# Side-chain changes in a minibinder against an acyl carrier protein

Target, the acyl carrier protein of Stutzerimonas nitrititolerans: MAIVTSQEIKNAFLKANVDFDINTLKADVAFREQGVDSLDFATLLLSIEEAFGVSIPDDKMESLQTIDQICSFVVEHTA

Starting minibinder, 77 residues: HPFFFLSFLKYQGPVGQEVAERLIRNHPEAIEIFERMSRREVMRIILDVFHEARKRGEPLDPEKIEREIVRKAEERQ

Predicted complex (target, then binder):
């Protein structure tokens, strides 16, 4: 089972069409507390689905508020 | 998911909600096209339209966004 680091998540975000600098993101801070709006947030999650081949259920999107939480989700759902 | 397209569009905020209402009223055929698409393809289209509109630096215009969404639905058919 592979470990997914916050840097690997940020690397996937680099392909996302968002309007802010990915490198400013802190891994343990909620996206909305870092100025990521709903449009950019949805765009980031889509880039994760595409990069890691996972599906994020609609009702799960609200629980994935940090890069660390996305790391855990990807590890759990790629096994 | 028969309602994913409209739900995701409304998720984008008040402009998205107005665009959804306009599509239901004016372009039900476009909604049918999107309901046959995969979730990821629907998300890609909606997000691309909203990002392009925001990059133009103008206030988001529901009528213009509506037209772009209809155009993309027709291109994918």
């Amino acid at each position: 089972m592979a470990i997914v680091t916050s840097q690997e998540i940020k690397n996937a975000f680099l392909k996302a069409n968002v309007d802010f600098d990915i490198n400013t993101l802190k891994a343990d801070v909620a996206f909305r507390e870092q100025g990521v709006d709903s449009l950019d947030f949805a765009t980031l999650l889509l880039s994760i689905e595409e990069a890691f081949g996972v599906s994020i259920p609609d009702d799960k999107m609200e629980s994935l508020q940090t890069i660390d939480q996305i790391c855990s989700f990807v590890v759990e759902h790629t096994a | 998911h028969p309602f994913f397209f409209l739900s995701f569009l409304k998720y984008q905020g008040p402009v998205g909600q107005e665009v959804a209402e306009r599509l239901i009223r004016n372009h039900p055929e476009a909604i049918e096209i999107f309901e046959r698409m995969s979730r990821r393809e629907v998300m890609r289209i909606i997000l691309d339209v909203f990002h392009e509109a925001r990059k133009r630096g103008e206030p988001l215009d529901p009528e213009k966004i509506e037209r772009e969404i209809v155009r993309k639905a027709e291109e994918r058919q």

The site centers on a target helix that exposes L39, A42, T43 and L46. Polar and acidic target residues flank this largely nonpolar strip, with N17, D19, D37 and D40 at one end and E49, E50 and D58 toward the other. The binder lays helix 4 along the strip, with further contacts from helix 1 and the loop before it.

All structures and binding outcomes here are computed, and none has been checked by experiment. Each variant is made from, and compared with, the best design so far, called the template. Changed positions always belong to the binder.

1. The first variant changes R to K at position 40 and L to F at position 47, both in helix 4. Binder R40 touches target L46, pairs with E49 and hydrogen-bonds to the V54 backbone, while binder L47 rests on target A42, T43 and L46. The variant ranks worse and is set aside. It has no reliable bound structure, so contacts cannot show which change is responsible.

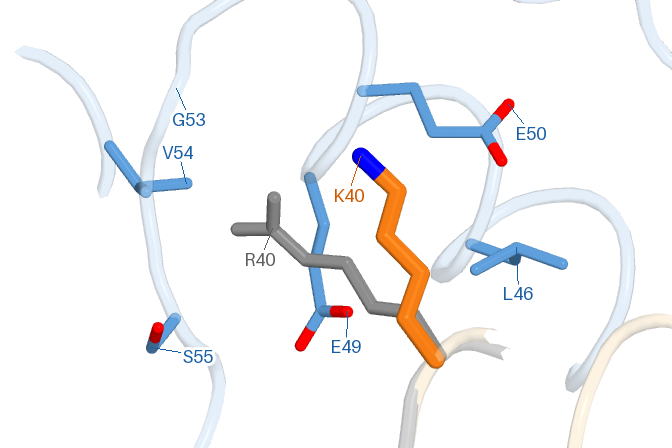
R to K at position 40, overlaid on the template's pose near target L46, E49 and V54, with the old side chain gray, the new one orange and target residues blue. These views use one predicted model apiece and draw its polar contacts as dashes; the text counts only contacts that most of the models share.

2. L to M at position 47 is made alone, replacing the leucine that lies against target A42, T43 and L46. This is expected to reduce affinity sharply, and the template stays. No dependable binding mode emerges. Since methionine is also nonpolar, the patch may need the compact, branched shape of leucine.

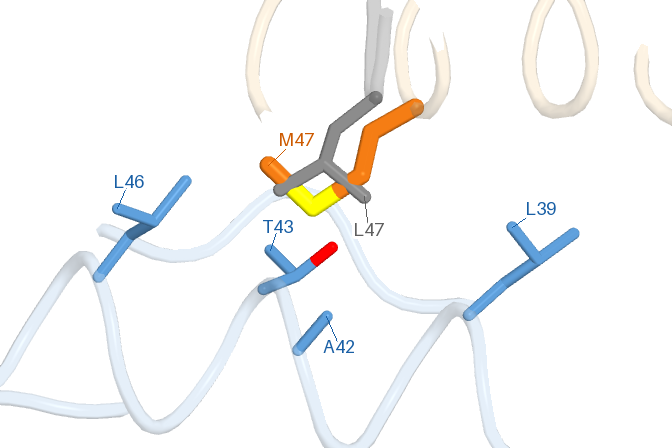
L to M at position 47, beside target A42, T43 and L46.

3. R to E at position 54 reverses the charge of a helix 4 residue that forms salt bridges with target D19, D37 and D40 and touches L39. The variant is predicted to bind far worse, so R54 remains. Its placement on the target is uncertain, but a carboxylate facing clustered aspartates would probably turn attraction into repulsion.

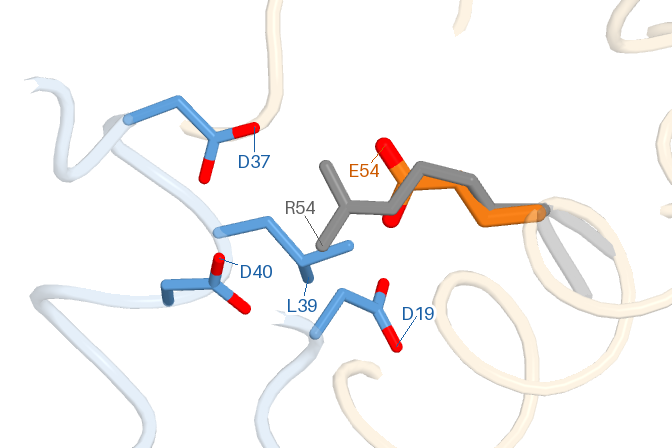
R to E at position 54, overlaid on the template's pose near target D19, D37 and D40.

4. R to T at position 54 is paired with K to A at position 55. The arginine engages the target's aspartate cluster, and the lysine hydrogen-bonds to target N17. Together the changes are predicted to destabilize the complex greatly, and neither is kept. New contacts cannot be assigned, although removing positive charge beside an acidic patch is a plausible cause.

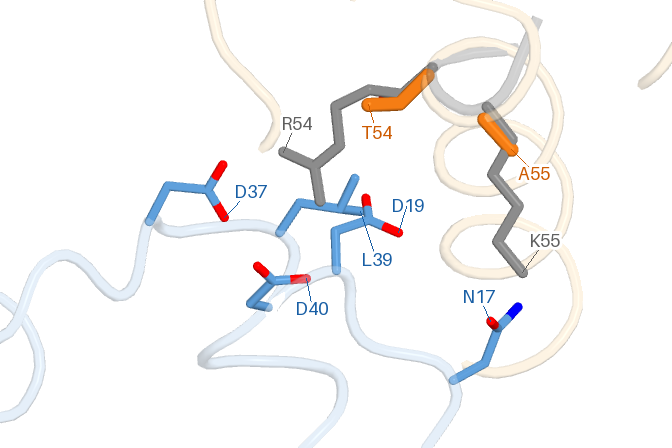
R to T at position 54 and K to A at position 55, overlaid on the template's pose near target N17, D19, D37 and D40.

5. This variant carries R to Y at position 39 and R to M at position 54. Binder R39, in helix 4, pairs with target E49 and hydrogen-bonds to the I56 backbone, while binder R54 faces the aspartates. It is expected to be a much weaker binder and is dropped. No convincing docked arrangement results, perhaps because neutral side chains cannot replace the salt bridges at either end of the site.

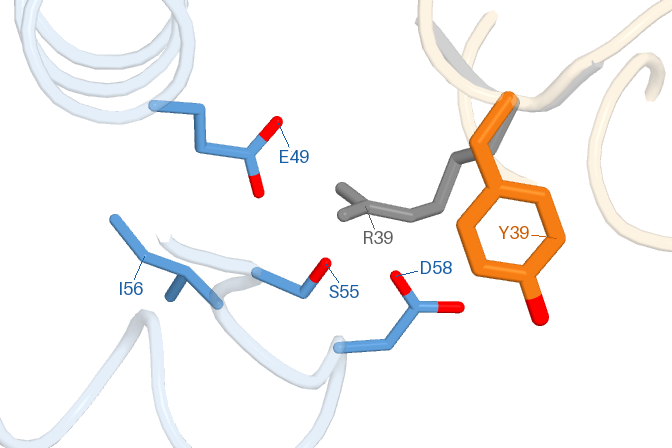
R to Y at position 39, overlaid on the template's pose near target E49, I56 and D58.

6. F to Y at position 50 accompanies H to Q at position 51 in helix 4. Both old residues touch target L39, and the histidine also hydrogen-bonds to target T43 and the N17 backbone. The pair is expected to enhance affinity, and this variant becomes the template. Binder Y50 stays on target L39, while binder Q51 keeps the bond to target T43, loses the backbone bond and adds one to D40. Binder D48 gains a hydrogen bond to target N17, though other contacts lapse, including the salt bridge of binder R40. A flexible amide may suit this polar corner, but neither change is tested alone.

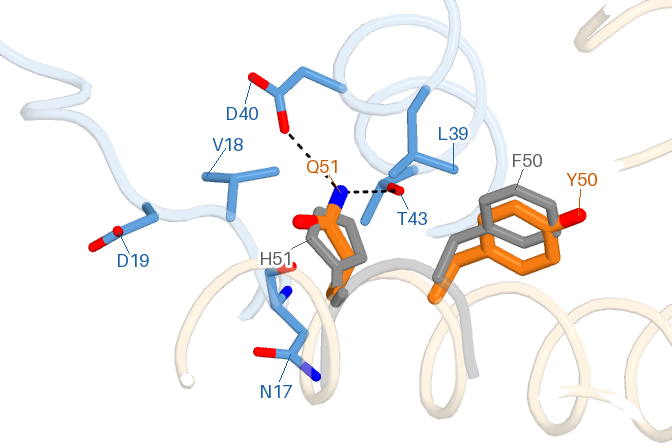
H to Q at position 51 and F to Y at position 50, with target N17, L39, D40 and T43.

7. R to F at position 40 is combined with Q to K at position 51. The arginine contacts target L46, E49 and the V54 backbone, and the glutamine hydrogen-bonds to target D40 and T43. The result ranks far worse, leaving the template in place. Its bound geometry is unresolved. Phenylalanine has no side-chain hydrogen-bond donor and lysine no acceptor, so either could disrupt a polar network.

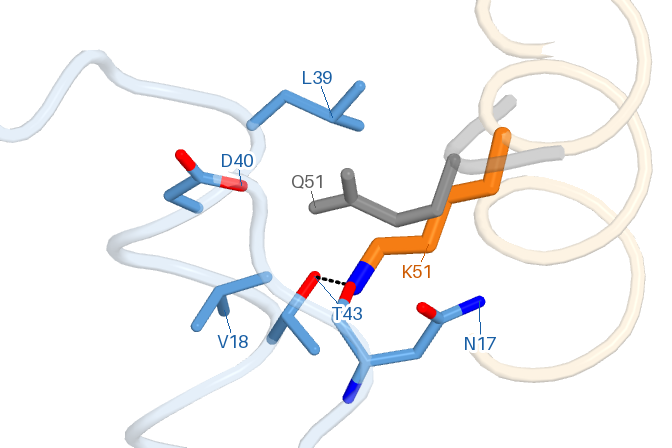
Q to K at position 51, near target N17, D40 and T43.

8. K to R at position 55 replaces a lysine that hydrogen-bonds to target N17 and lies against N17 and D19. The variant is predicted to bind about equally well, so the template keeps lysine. Arginine preserves the hydrogen bond and forms a salt bridge with target D19, but the earlier packing disappears. The gain and loss may roughly cancel.

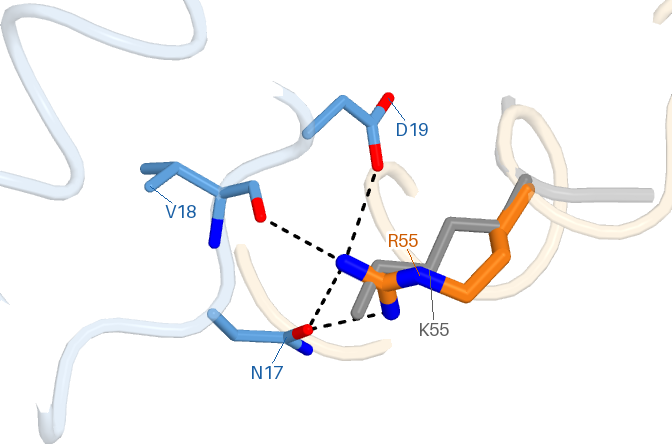
K to R at position 55, beside target N17, V18 and D19.

9. R to K at position 40 now comes with K to P at position 55. The old residues reach target L46, E49 and V54, and target N17 and D19, respectively. A large reduction in affinity is expected, and both changes are discarded. The binder cannot be placed with confidence. Proline may distort helix 4, and lysine may not span the target groups that arginine reaches.

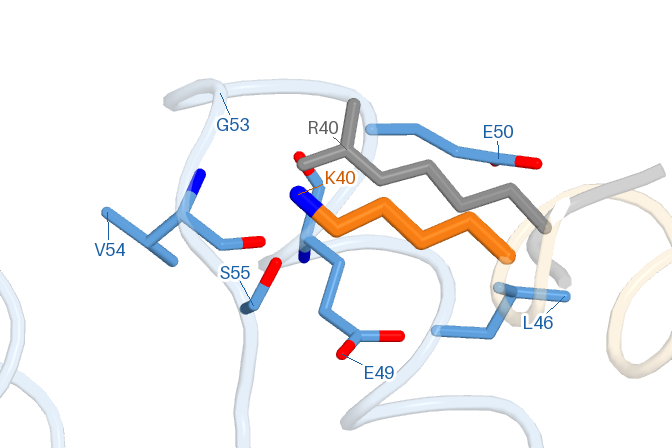
R to K at position 40, overlaid on the template's pose near target L46, E49 and V54.

10. Q to V at position 12 alters a helix 1 residue that only grazes target S38 and L39. The change is predicted to stabilize the complex and is carried forward. Valine packs against target L39, binder Y11 contacts target S38 and hydrogen-bonds to E62, and binder R40 regains its salt bridge with target E49. A small nonpolar side chain probably suits the exposed leucine and lets helix 1 settle against the target.

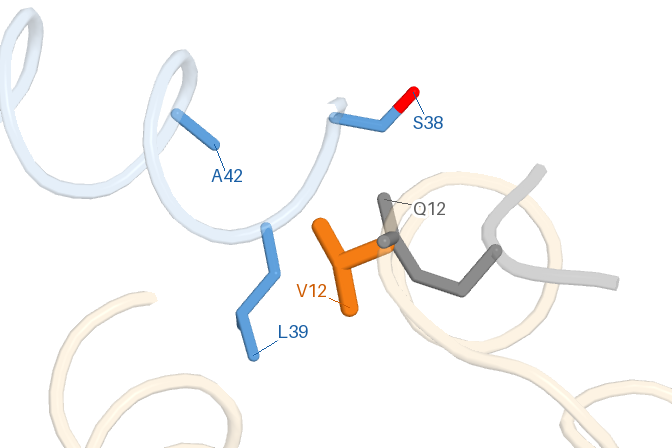
Q to V at position 12, with target S38, L39 and A42.

11. V to L at position 12 is made with R to N at position 39. The valine touches target L39, and the arginine at this stage pairs with target E49 and D58. This variant is expected to be a weaker binder and is not adopted. Leucine still meets target L39, but asparagine only brushes D58. Binder R40 loses its bond to target V54, and binder L47 its contact with target L46. The missing salt bridges are a likely cause, though the larger leucine could contribute.

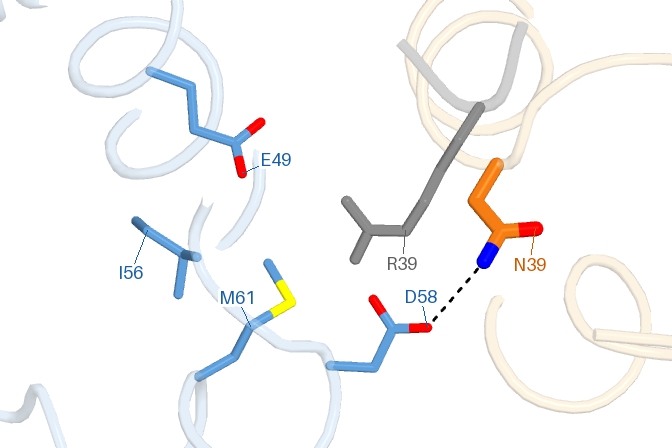
R to N at position 39, near target E49, I56 and D58.

12. R to T at position 40 and Q to N at position 51 both shorten a side chain. The arginine engages target L46, E49 and V54, and the glutamine hydrogen-bonds to target D40, T43 and, in this template, the N17 backbone. The variant is predicted to bind worse, and the template stands. Threonine makes only a hydrogen bond to target E49, while asparagine retains target L39 and T43 but misses N17 and D40. Binder Y11, V12 and D48 also lose contacts. Insufficient reach at either position could explain the result.

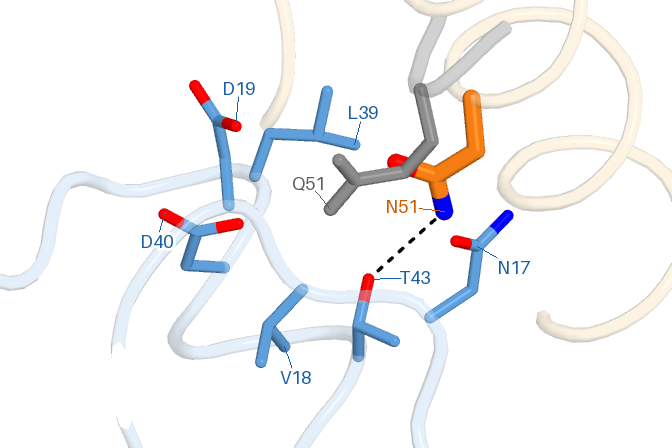
Q to N at position 51, with target N17, L39, D40 and T43.

13. Y to F at position 50 is joined by K to R at position 55. The tyrosine rests on target L39, and the lysine contacts target N17 and D19. The combination ranks better and becomes the template. Phenylalanine keeps the packing on target L39, and arginine bonds to target N17 while forming a salt bridge with D19. The tyrosine hydroxyl thus appears dispensable. Because the same arginine made little difference in variant 8, the gain may come from phenylalanine, from the pairing or from the altered template.

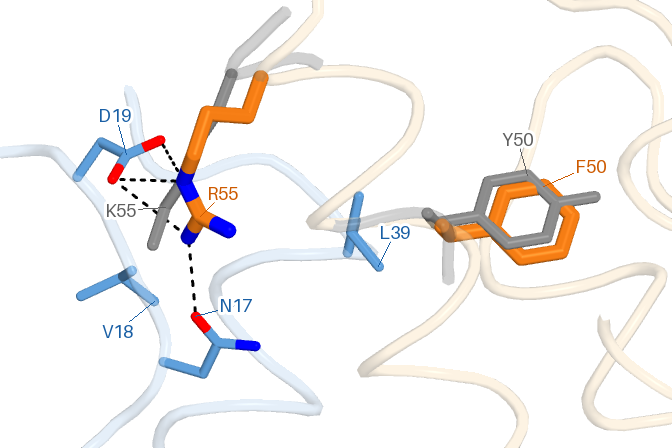
K to R at position 55 and Y to F at position 50, near target N17, D19 and L39.

14. R to L at position 44 and D to E at position 48 both fall in helix 4. The arginine touches target L46 and pairs with E50, and the aspartate hydrogen-bonds to target N17. These changes are predicted to destabilize the complex severely and are not retained. Leucine keeps only the contact with target L46, and glutamate finds no lasting partner. The links from binder R40 to target V54 and from binder R55 to target D19 also vanish, suggesting that polar contacts along the helix depend on one another.

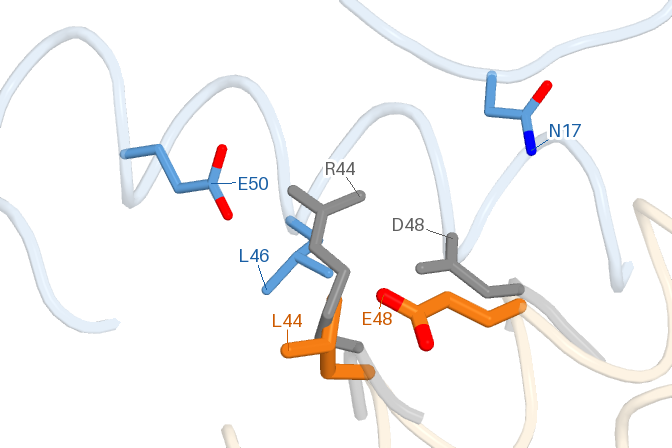
R to L at position 44 and D to E at position 48, with target N17, L46 and E50.

15. R to Y at position 40 is a single change to the residue that touches target L46, pairs with E49 and bonds to the V54 backbone. It is expected to reduce affinity, so arginine stays. Tyrosine lies against target L46 and E50 without those polar bonds, and binder R44 loses its salt bridge to target E50. New contacts elsewhere, such as binder F8 on target M61, apparently do not compensate. The position seems to favor arginine's combination of charge, reach and hydrogen bonding.

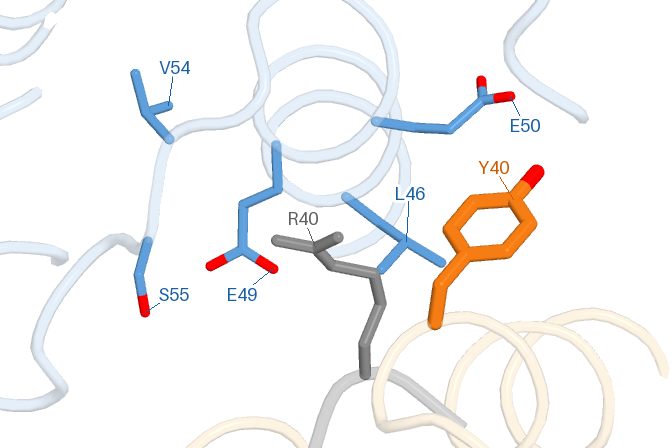
R to Y at position 40, beside target L46, E49, E50 and V54.

16. Y to Q at position 11 is tested with L to N at position 47. The tyrosine touches target S38 and hydrogen-bonds to R32 and E62, while the leucine covers target A42, T43 and L46. The variant ranks far worse and is dropped. It yields no trustworthy bound structure. A polar amide on the nonpolar strip is probably costly, as may be the loss of the aromatic ring.

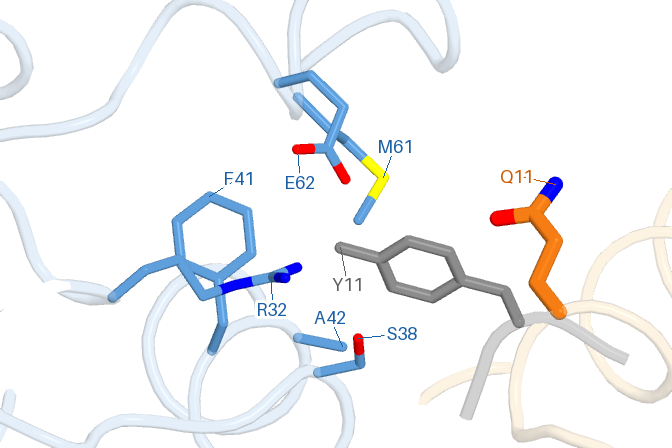
Y to Q at position 11, overlaid on the template's pose near target R32, S38 and E62.

17. Y to D at position 11 comes with Q to Y at position 51. The old tyrosine reaches target R32, S38 and E62, and the glutamine contacts target N17, L39, D40 and T43. Binding is predicted to be much worse, and the template is unchanged. Aspartate scarcely reaches target S38. The new tyrosine bonds to target D40 and T43, but neither it nor binder D48 holds target N17. Those losses, or a negative charge near target E62, may be responsible.

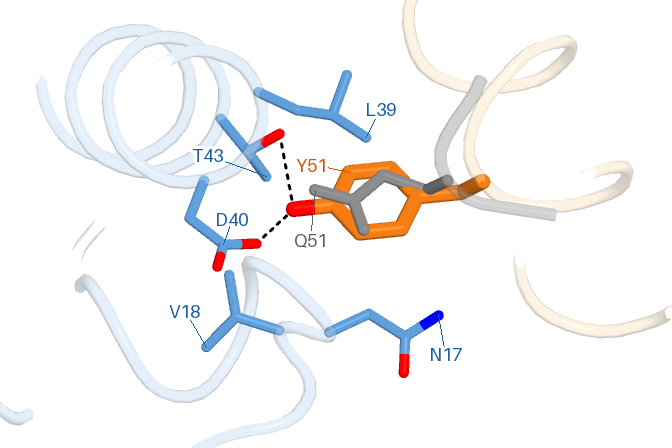
Q to Y at position 51, near target N17, L39, D40 and T43.

18. V to Y at position 12 and F to N at position 50 replace residues that both lean on target L39. The variant is expected to be a far weaker binder and is set aside. With no clear bound arrangement, the cause is uncertain. Tyrosine may crowd the space that valine fills, or asparagine may cover the target leucine poorly.

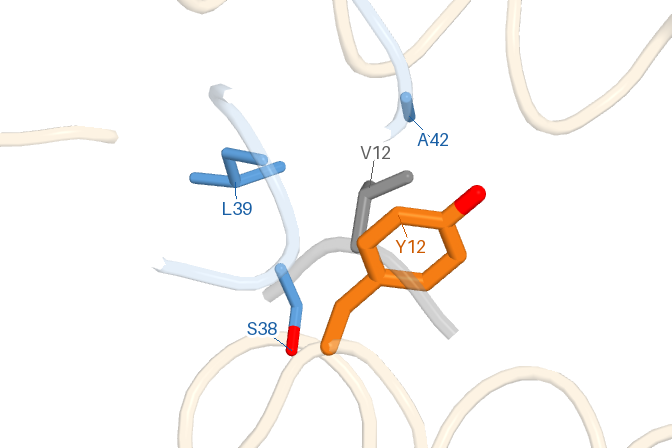
V to Y at position 12, with target S38, L39 and A42.

19. F to Q at position 4, in the opening loop, is combined with S to P at position 7, in helix 1. The phenylalanine touches target D58, whereas the serine has no persistent target contact. The pair is predicted to stabilize the complex and is kept. Glutamine makes no steady contact, and proline takes over at target D58. Binder Y11 gains backbone hydrogen bonds to target S38 and L39 and packs against F41, while binder F8 and R40 leave target A42 and L46, respectively. Helix 1 may be seated more favorably, although the effects of the two changes cannot be separated.

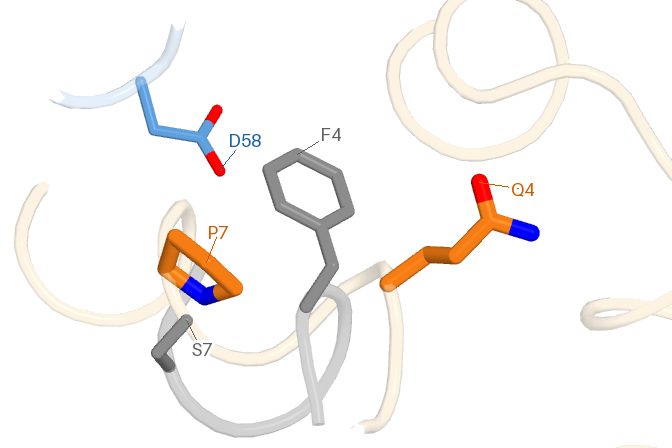
F to Q at position 4 and S to P at position 7, beside target D58.

The best design is variant 19, which ranks far better than the start and has a confidently predicted interface. It carries F to Q at position 4, S to P at position 7, Q to V at position 12, H to Q at position 51 and K to R at position 55.

Final sequence: HPFQFLPFLKYVGPVGQEVAERLIRNHPEAIEIFERMSRREVMRIILDVFQEARRRGEPLDPEKIEREIVRKAEERQ

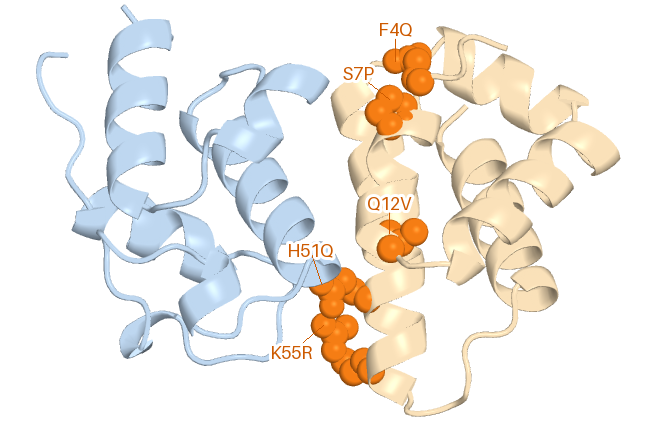
The final complex, with the target pale blue, the binder pale orange and side chains that differ from the start as orange spheres.

The predictions favor a binder helix with a nonpolar center and positive charge at both ends. Binder M43, L47 and F50 cover target L46, A42 and L39, and position 47 prefers leucine even to methionine. At one end, binder R39, R40 and R44 pair with target E49, E50 and D58. At the other, binder R54 and R55 meet target D37, D40 and D19. Single changes support arginine at positions 40 and 54, while the case for positions 39, 44 and 55 rests on combined changes.

Between these groups, the favored design uses binder Q51 to hydrogen-bond with target N17, D40 and T43, and binder D48 to reach target N17. In helix 1, the predictions favor a small nonpolar residue at position 12, a tyrosine at position 11 reaching target S38, F41 and E62, and proline at position 7 together with glutamine at position 4. Binder K10 adds a salt bridge to target E62. The predictions argue against neutralizing or reversing the arginines, shortening the side chains that make polar bonds, and placing small polar residues over the target's nonpolar strip.